Side-chain substitutions in a minibinder against ZapB

An arginine stands out in the binding site on cell division protein ZapB from a Gemmatimonadales bacterium: three serines, an aspartate and a phenylalanine of the starting binder all converge on it. From there, two helices of the 76-residue binder run along a leucine-rich target surface edged with charges. All structures and outcomes described here are computed, not measured.

Target sequence: MSGSVEGETTDRQALSRLERAVGELLEEVEGLRGRSARHEVRVRDLEALLRRFTKGDDDPARLLAQVAELEEENDLLKGRIQEGREGVERLLARIRFLEDQR

Starting binder: MDRQTIIQLIQVLVELIQLRRSFSRSMEKSGDTSESSQRVIRRYDVVINDLKEILKRNIKDDPELKKYFEESLKNA

This is the structural model for those sequences.
């Protein structure tokens, strides 16, 4: 059973590579926060523009639709980020624990 | 690799598949076809495939683990 040094080294290398790949996945999921921040800026810009339209002659219906769309997209993105981060972080911790036990 | 570690990695694989599915469903719901979201899907697929290869190598001679693996993926 524990006589194969090459087998254990290969298992350790495989777990280390897996840990790295999961870490890169976590980084990519967290990288989506930049999109969320840009959506928030866009919403603030459109809301400021809309406040000017309620005083002017412009038709605000298109801007209201854009705000609603961006807010919905951002809510879904935030949920996706949170779920992905929590899940992947938990799995990364489990993999690191398994890697460190040998 | 010991049996308990293999069982834990099978559980990790199932959870990864479930996370990928949830991410993909959220993309569909919002109509998100962005490159940044597609990169996340591709990263999930790399990890899932890597883990499948690790598991296949370590369970090929163990019928009970093989059955557990297949049943776990069927329910994922």
């Amino acid at each position: 059973m524990s006589g194969s040094v090459e087998g254990e080294t290969t298992d350790r290398q495989a777990l280390s590579r897996l840990e790295r790949a999961v870490g890169e996945l976590l980084e990519e999921v967290e990288g989506l926060r930049g999109r969320s921040a840009r959506h928030e800026v866009r919403v603030r810009d459109l809301e400021a523009l809309l406040r000017r339209f309620t005083k002017g002659d412009d038709d605000p219906a298109r801007l209201l639709a854009q705000v609603a769309e961006l807010e919905e997209e951002n809510d879904l993105l935030k949920g996706r980020i949170q779920e992905g981060r929590e899940g992947v972080e938990r799995l990364l911790a489990r993999i690191r624990f398994l890697e460190d036990q040998r | 690799m010991d049996r308990q570690t293999i069982i834990q990695l099978i559980q990790v694989l199932v959870e990864l598949i479930q996370l990928r599915r949830s991410f993909s469903r959220s993309m569909e719901k919002s109509g998100d076809t962005s490159e940044s979201s597609q990169r996340v899907i591709r990263r999930y697929d790399v990890v899932i495939n890597d883990l499948k290869e690790i598991l296949k190598r370590n369970i090929k001679d163990d019928p009970e683990l093989k059955k557990y693996f297949e049943e776990s993926l069927k329910n994922a």

Each trial mutates the parent sequence, meaning the best binder so far.

1. There is reason to expect that S26Q with R39E makes binding much weaker. Binder Ser26 hydrogen-bonds to target Arg80, whereas glutamine only rests against it and bonds to target Glu83. Binder Arg39 forms a salt bridge with target Glu28, which glutamate turns into a meeting of like charges. Binder Ser30 and Ser36 also lose hydrogen bonds, so several losses may contribute.

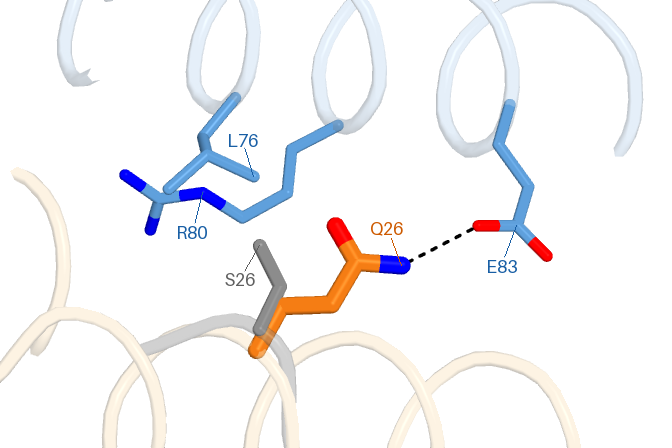
S26Q beside target Leu76, Arg80 and Glu83, with the old side chain gray, the new one orange and target residues blue. Only one of the repeated predictions is pictured each time, with dashes for its possible hydrogen bonds; the description keeps to bonds found in a majority of the models.

2. Engineered into the parent sequence, M27S and K29F loosen predicted binding. Binder Ser27 gains a hydrogen bond to target Arg80, which methionine only grazes, and Phe29 lies against target Leu76 as lysine does. Binder Ser30, however, loses its contacts with both target residues, which may outweigh the gain.

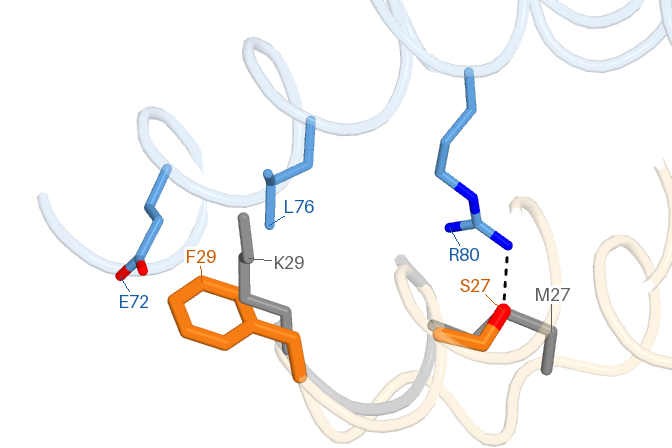
M27S and K29F with target Glu72, Leu76 and Arg80.

3. Per the model, Q8S with V47A probably leaves affinity about unchanged. Serine keeps the glutamine's contact with target Leu98, while alanine gives up most of the valine's packing against target Ala21, Val22 and Leu25. That packing seems dispensable in this pairing, but neither mutation is retained.

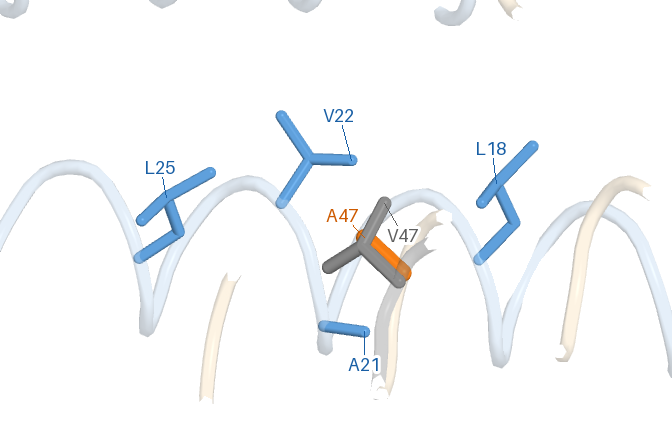
V47A with target Leu18, Ala21, Val22 and Leu25.

4. The Q8H and S36A variant's computed affinity is much lower than that of the parent sequence. Binder position 8 shifts from target Leu98 to Arg94, and alanine cannot make the serine's hydrogen bond to target Arg35. Binder Ser37 also loses its bond to target Arg80, so a weakened polar network is a plausible cause.

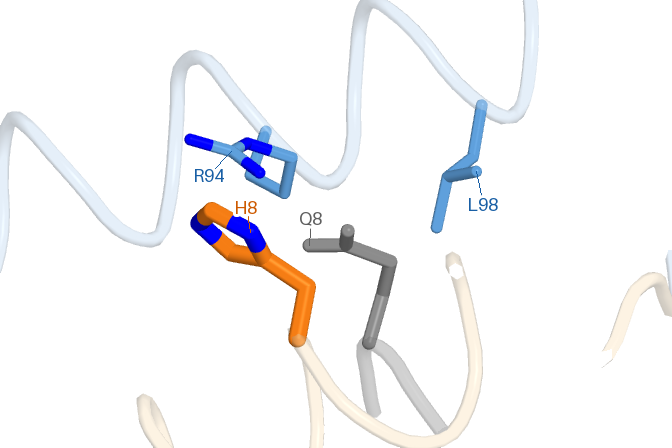
Q8H with target Arg94 and Leu98.

5. Next to the parent sequence, the L16F and Y44K variant is predicted to bind far worse. In the parent, binder Leu16 meets target Leu91, and Tyr44 lies against target Leu25 and Val88. The variant cannot be placed reliably; extra bulk or a charge in this nonpolar patch could be responsible.

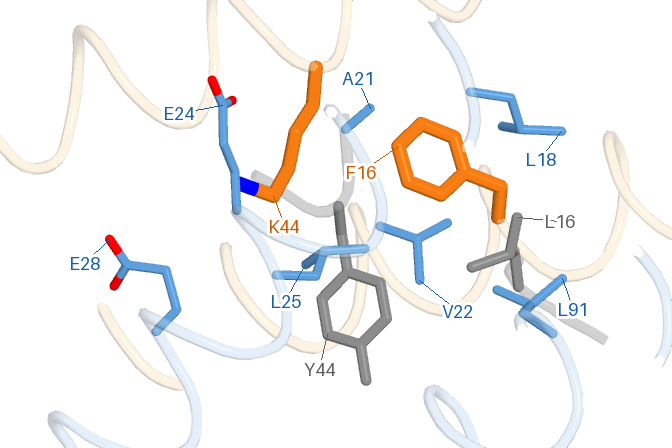
L16F and Y44K with target residues including Leu25 and Leu91.

6. The binder receives S26Q and V47I, and the predicted outcome is a decline in binding. Isoleucine keeps the valine's contacts with target Ala21, Val22 and Leu25. As in trial 1, binder positions 26 and 30 stop hydrogen-bonding to target Arg80, which casts suspicion on the glutamine without isolating it.

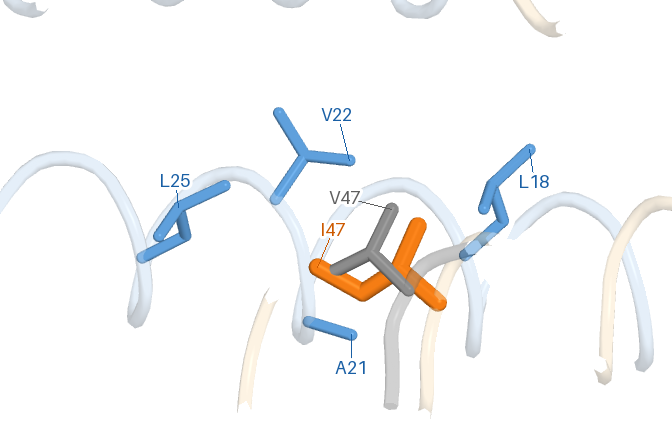
V47I with target Leu18, Ala21, Val22 and Leu25.

7. S36D with Y44K can be expected to make binding much weaker. No dependable arrangement of the complex emerges. Aspartate might seem a suitable replacement for the serine bonded to target Arg35, but any benefit could be masked by again offering lysine to the nonpolar target residues Leu25 and Val88.

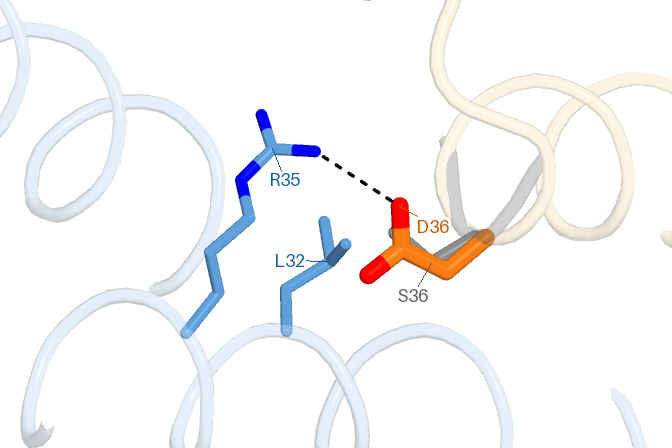
S36D with target Leu32 and Arg35.

8. Introduced together, S22W and F23Y loosen modelled binding. Tryptophan trades the serine's hydrogen bond to target Glu83 for packing against target Gly79, Arg80 and Glu83, while tyrosine keeps the phenylalanine's contacts with target Leu32 and Arg80. Added bulk may be a poor substitute for a polar bond here.

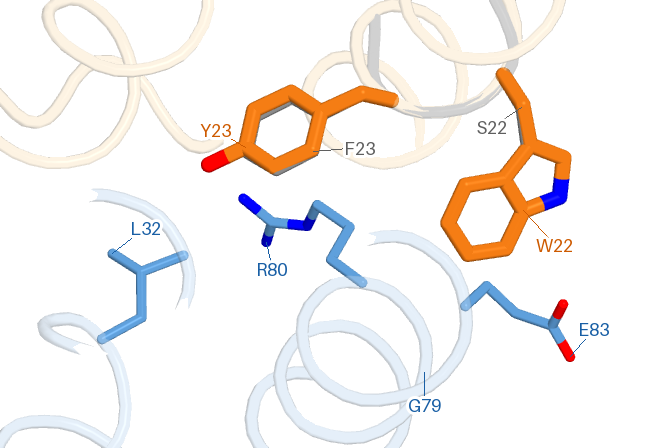
S22W and F23Y with target Leu32, Gly79, Arg80 and Glu83.

9. According to the model, S36W with I54Y probably lowers affinity sharply. The parent's Ser36 bonds to target Arg35, and its Ile54 fits against target Ala14 and Leu18. Either site may lack room for an aromatic ring, although the variant's position is too uncertain to show this.

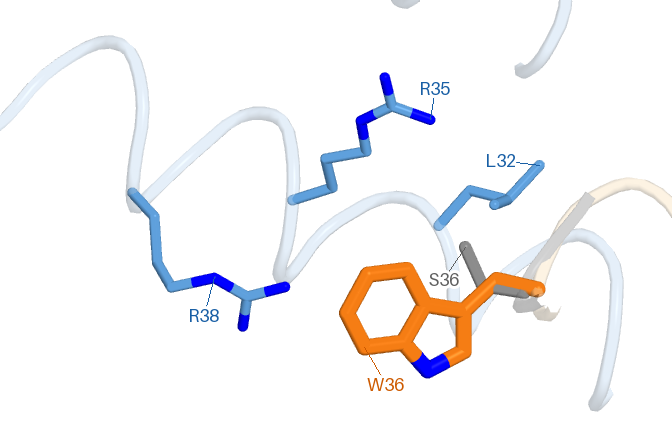
S36W with target Leu32, Arg35 and Arg38.

10. Seemingly, the F23N and S34N variant's predicted affinity is higher than the parent's. Binder Asn23 stays against target Arg80 but gives up Leu32, and binder Asn34 packs against target Arg35 in place of a hydrogen bond. Elsewhere, binder Leu19 gains contact with target Glu83, Ser30 loses its bond to target Arg80, and Asp32 nears the like-charged target Glu73. Amides may suit these charged surroundings, but the contacts do not clearly explain the gain. This variant becomes the parent sequence.

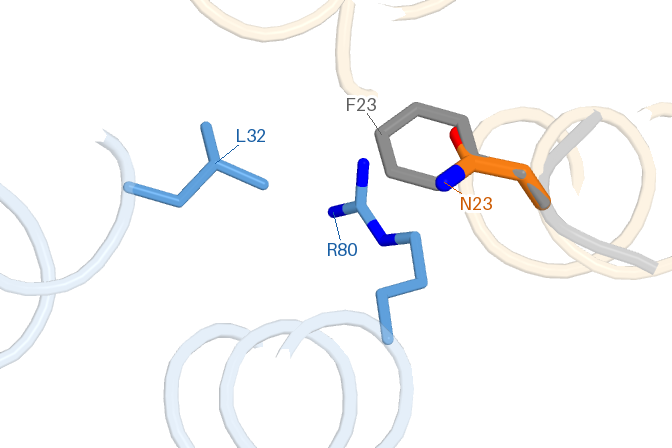
F23N with target Leu32 and Arg80.

11. Beside the new parent sequence, the V12A and R57A variant is predicted to bind about equally well. Binder position 12 largely withdraws from target Leu91, and salt bridges disappear between binder Arg57 and target Asp11 and between binder Glu15 and target Arg94. The contacts leave this tolerance unexplained, and the parent stands.

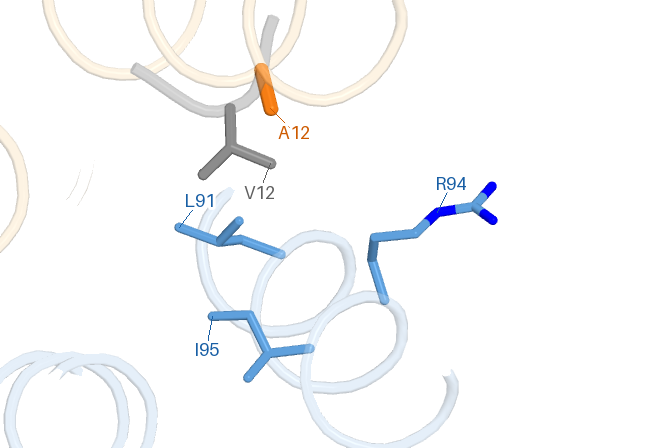
V12A with target Leu91, Arg94 and Ile95.

12. The mutations S22H and V40W are made, and the result is a steep decline in computed binding. In the parent, binder Ser22 bonds to target Glu83, and Val40 nestles among target Glu28, Val29 and Leu32. Tryptophan may overfill that space, but without a trustworthy structure the histidine cannot be cleared.

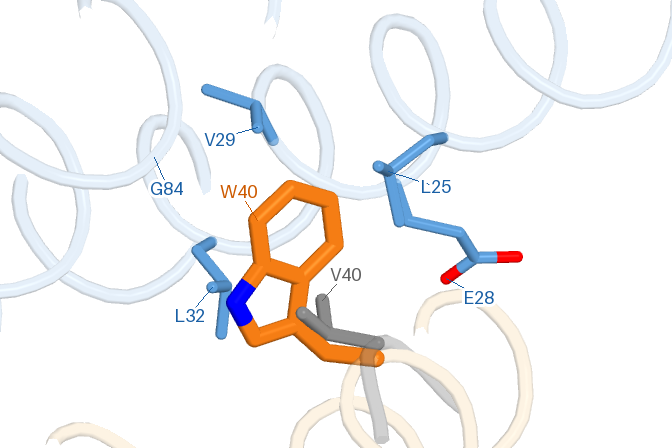
V40W with target residues including Glu28, Val29 and Leu32.

13. There are grounds to expect that D32N with R43L makes binding far weaker. Binder Asp32 forms salt bridges with target Arg35 and Arg80, and binder Arg43 pairs with target Glu24 while lying along Leu25 and Glu28. Removing both charges plausibly explains why the variant finds no convincing placement.

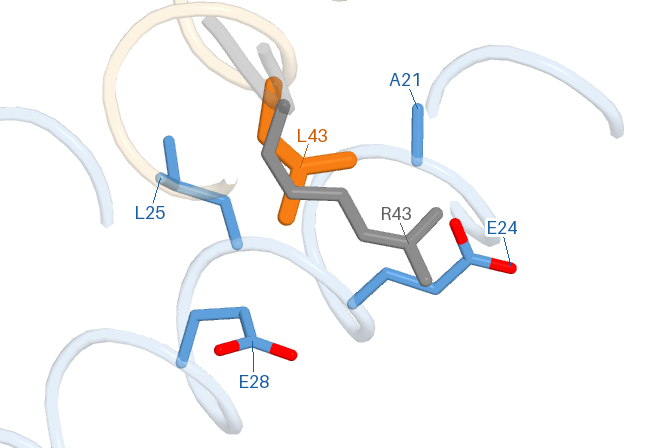
R43L with target Ala21, Glu24, Leu25 and Glu28.

14. Built into the parent sequence, D32E and D50R greatly loosen predicted binding, leaving the complex ill defined. Binder Asp50 only brushes target Ala21, whereas Asp32 engages target Arg35 and Arg80. Glutamate keeps the charge but reaches farther, so geometry may matter, though the new arginine could also do harm.

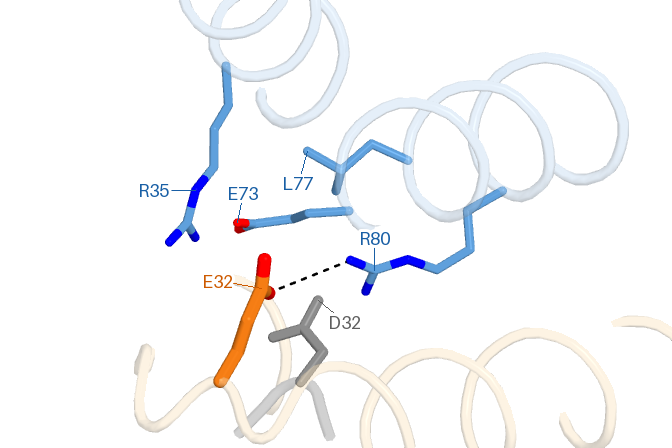
D32E with target Arg35, Glu73, Leu77 and Arg80.

15. Per the model, S26D with Y44V probably lowers affinity severely. The new contacts cannot be established. Valine may be too short to reach target Leu25 and Val88 as tyrosine does, and aspartate, despite its complementary charge, may not reproduce the serine's fit against target Arg80.

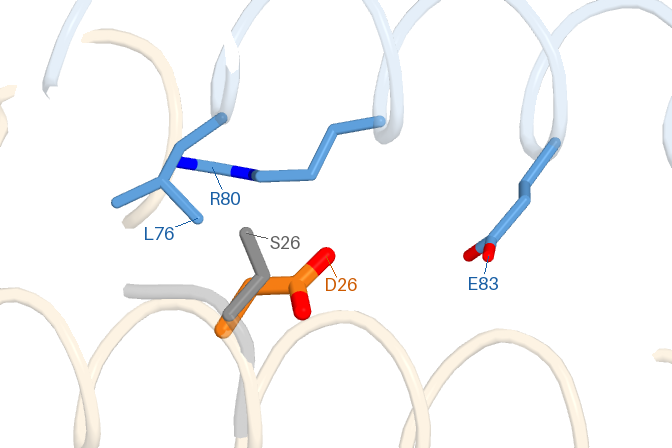
S26D with target Leu76, Arg80 and Glu83.

16. The R57E and N58Q variant's modelled affinity appears about the same as the parent's. Binder position 57 loses its salt bridge to target Asp11, while Gln58 makes a hydrogen bond to it that the shorter asparagine does not. These effects may cancel or simply be minor, and neither mutation is kept.

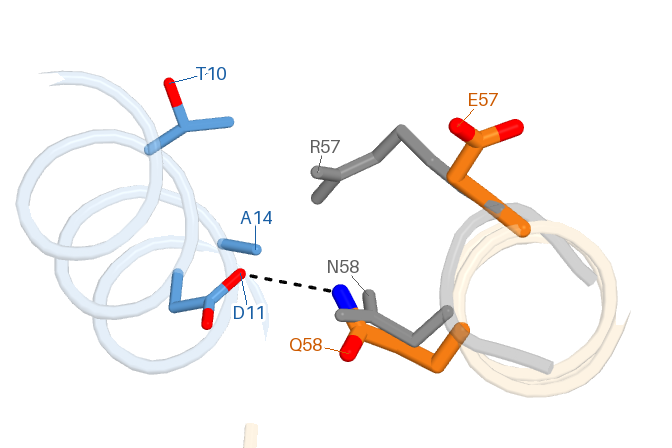
R57E and N58Q with target Thr10, Asp11 and Ala14.

17. Next to the parent sequence, the V12I and V46K variant is predicted to bind better. Where valine touches only target Leu91, binder Ile12 also reaches target Arg94 and Ile95. Binder position 46 makes no lasting contact before or after. Fuller hydrophobic packing is a reasonable inference, although an indirect contribution from lysine is possible. Both mutations are carried forward.

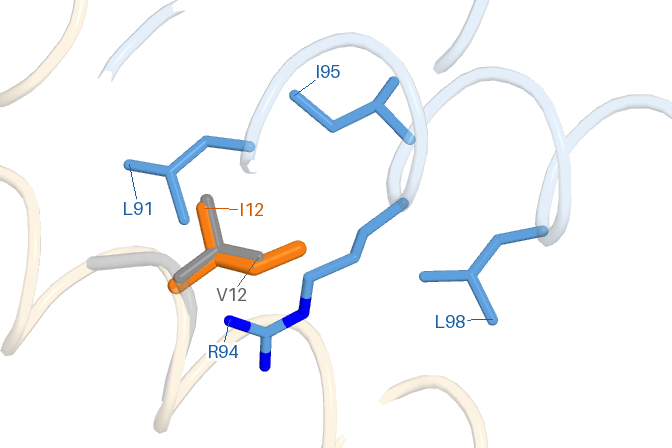
V12I with target Leu91, Arg94, Ile95 and Leu98.

18. The binder receives M1E and D32Q, and the outcome is a large fall in predicted binding, with no reliable docking. Glutamate puts a negative charge where methionine rests on target Asp11, and glutamine removes the charge that pairs with target Arg35 and Arg80. Either could account for the loss.

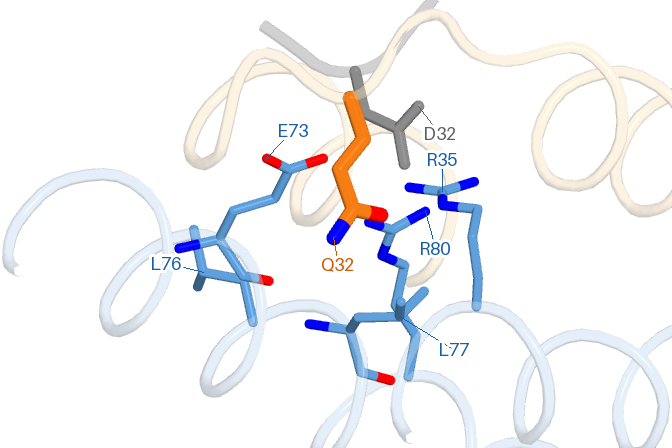
D32Q, laid onto the earlier design's pose, with target residues including Arg35, Glu73 and Arg80.

19. There is reason to expect that Q11E with S30T makes binding neither appreciably stronger nor weaker. Binder Glu11 turns a marginal contact with target Arg94 into a salt bridge, and Thr30 extends the serine's packing from target Leu76 to Glu72 and Glu73. Binder Gln8 loses its hydrogen bond to target Arg94, perhaps offsetting these gains. The parent sequence is retained.

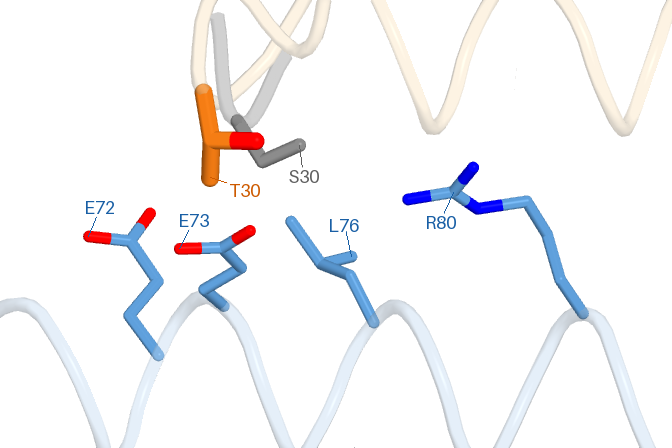
S30T with target Glu72, Glu73, Leu76 and Arg80.

The best design overall comes from trial 17. It carries F23N, S34N, V12I and V46K, and is predicted to bind far better than the starting binder, through a confidently modelled interface.

Final binder: MDRQTIIQLIQILVELIQLRRSNSRSMEKSGDTNESSQRVIRRYDKVINDLKEILKRNIKDDPELKKYFEESLKNA

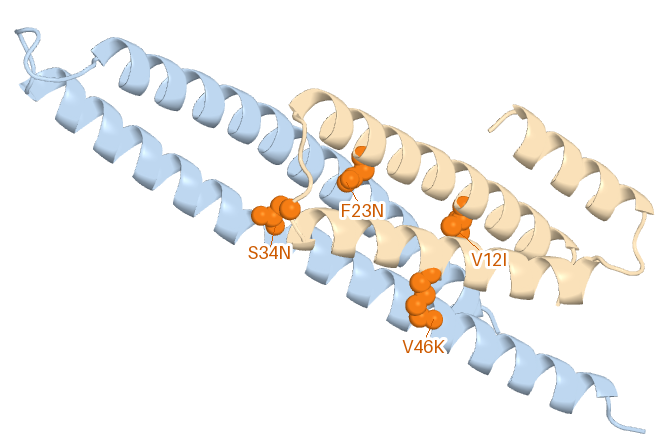
The final complex, with the target pale blue, the binder pale orange and side chains that differ from the start as orange spheres.

Around target Arg35 and Arg80, the predictions favor compact polar side chains: binder Asp32, serines at 26, 36 and 37, and the jointly introduced asparagines at 23 and 34. Along the target's nonpolar surface, they favor a binder with isoleucine at 12, tested only alongside Lys46, that retains Leu16, Val40, Tyr44 and Ile54. At the acidic edge, binder Arg39 and Arg43 complement target Glu28 and Glu24. Binder positions 11, 30, 47, 57 and 58 appear more permissive.

The predictions disfavor variants that replace binder Asp32, even conservatively, or that lose Ser26, Ser36 or Tyr44. The same holds for those with bulky rings at binder positions 22, 36 or 40, or without the positive charge at 39 or 43. Because every mutation is tested with a partner, these preferences remain inferences, best supported where different substitutions at one position give the same result.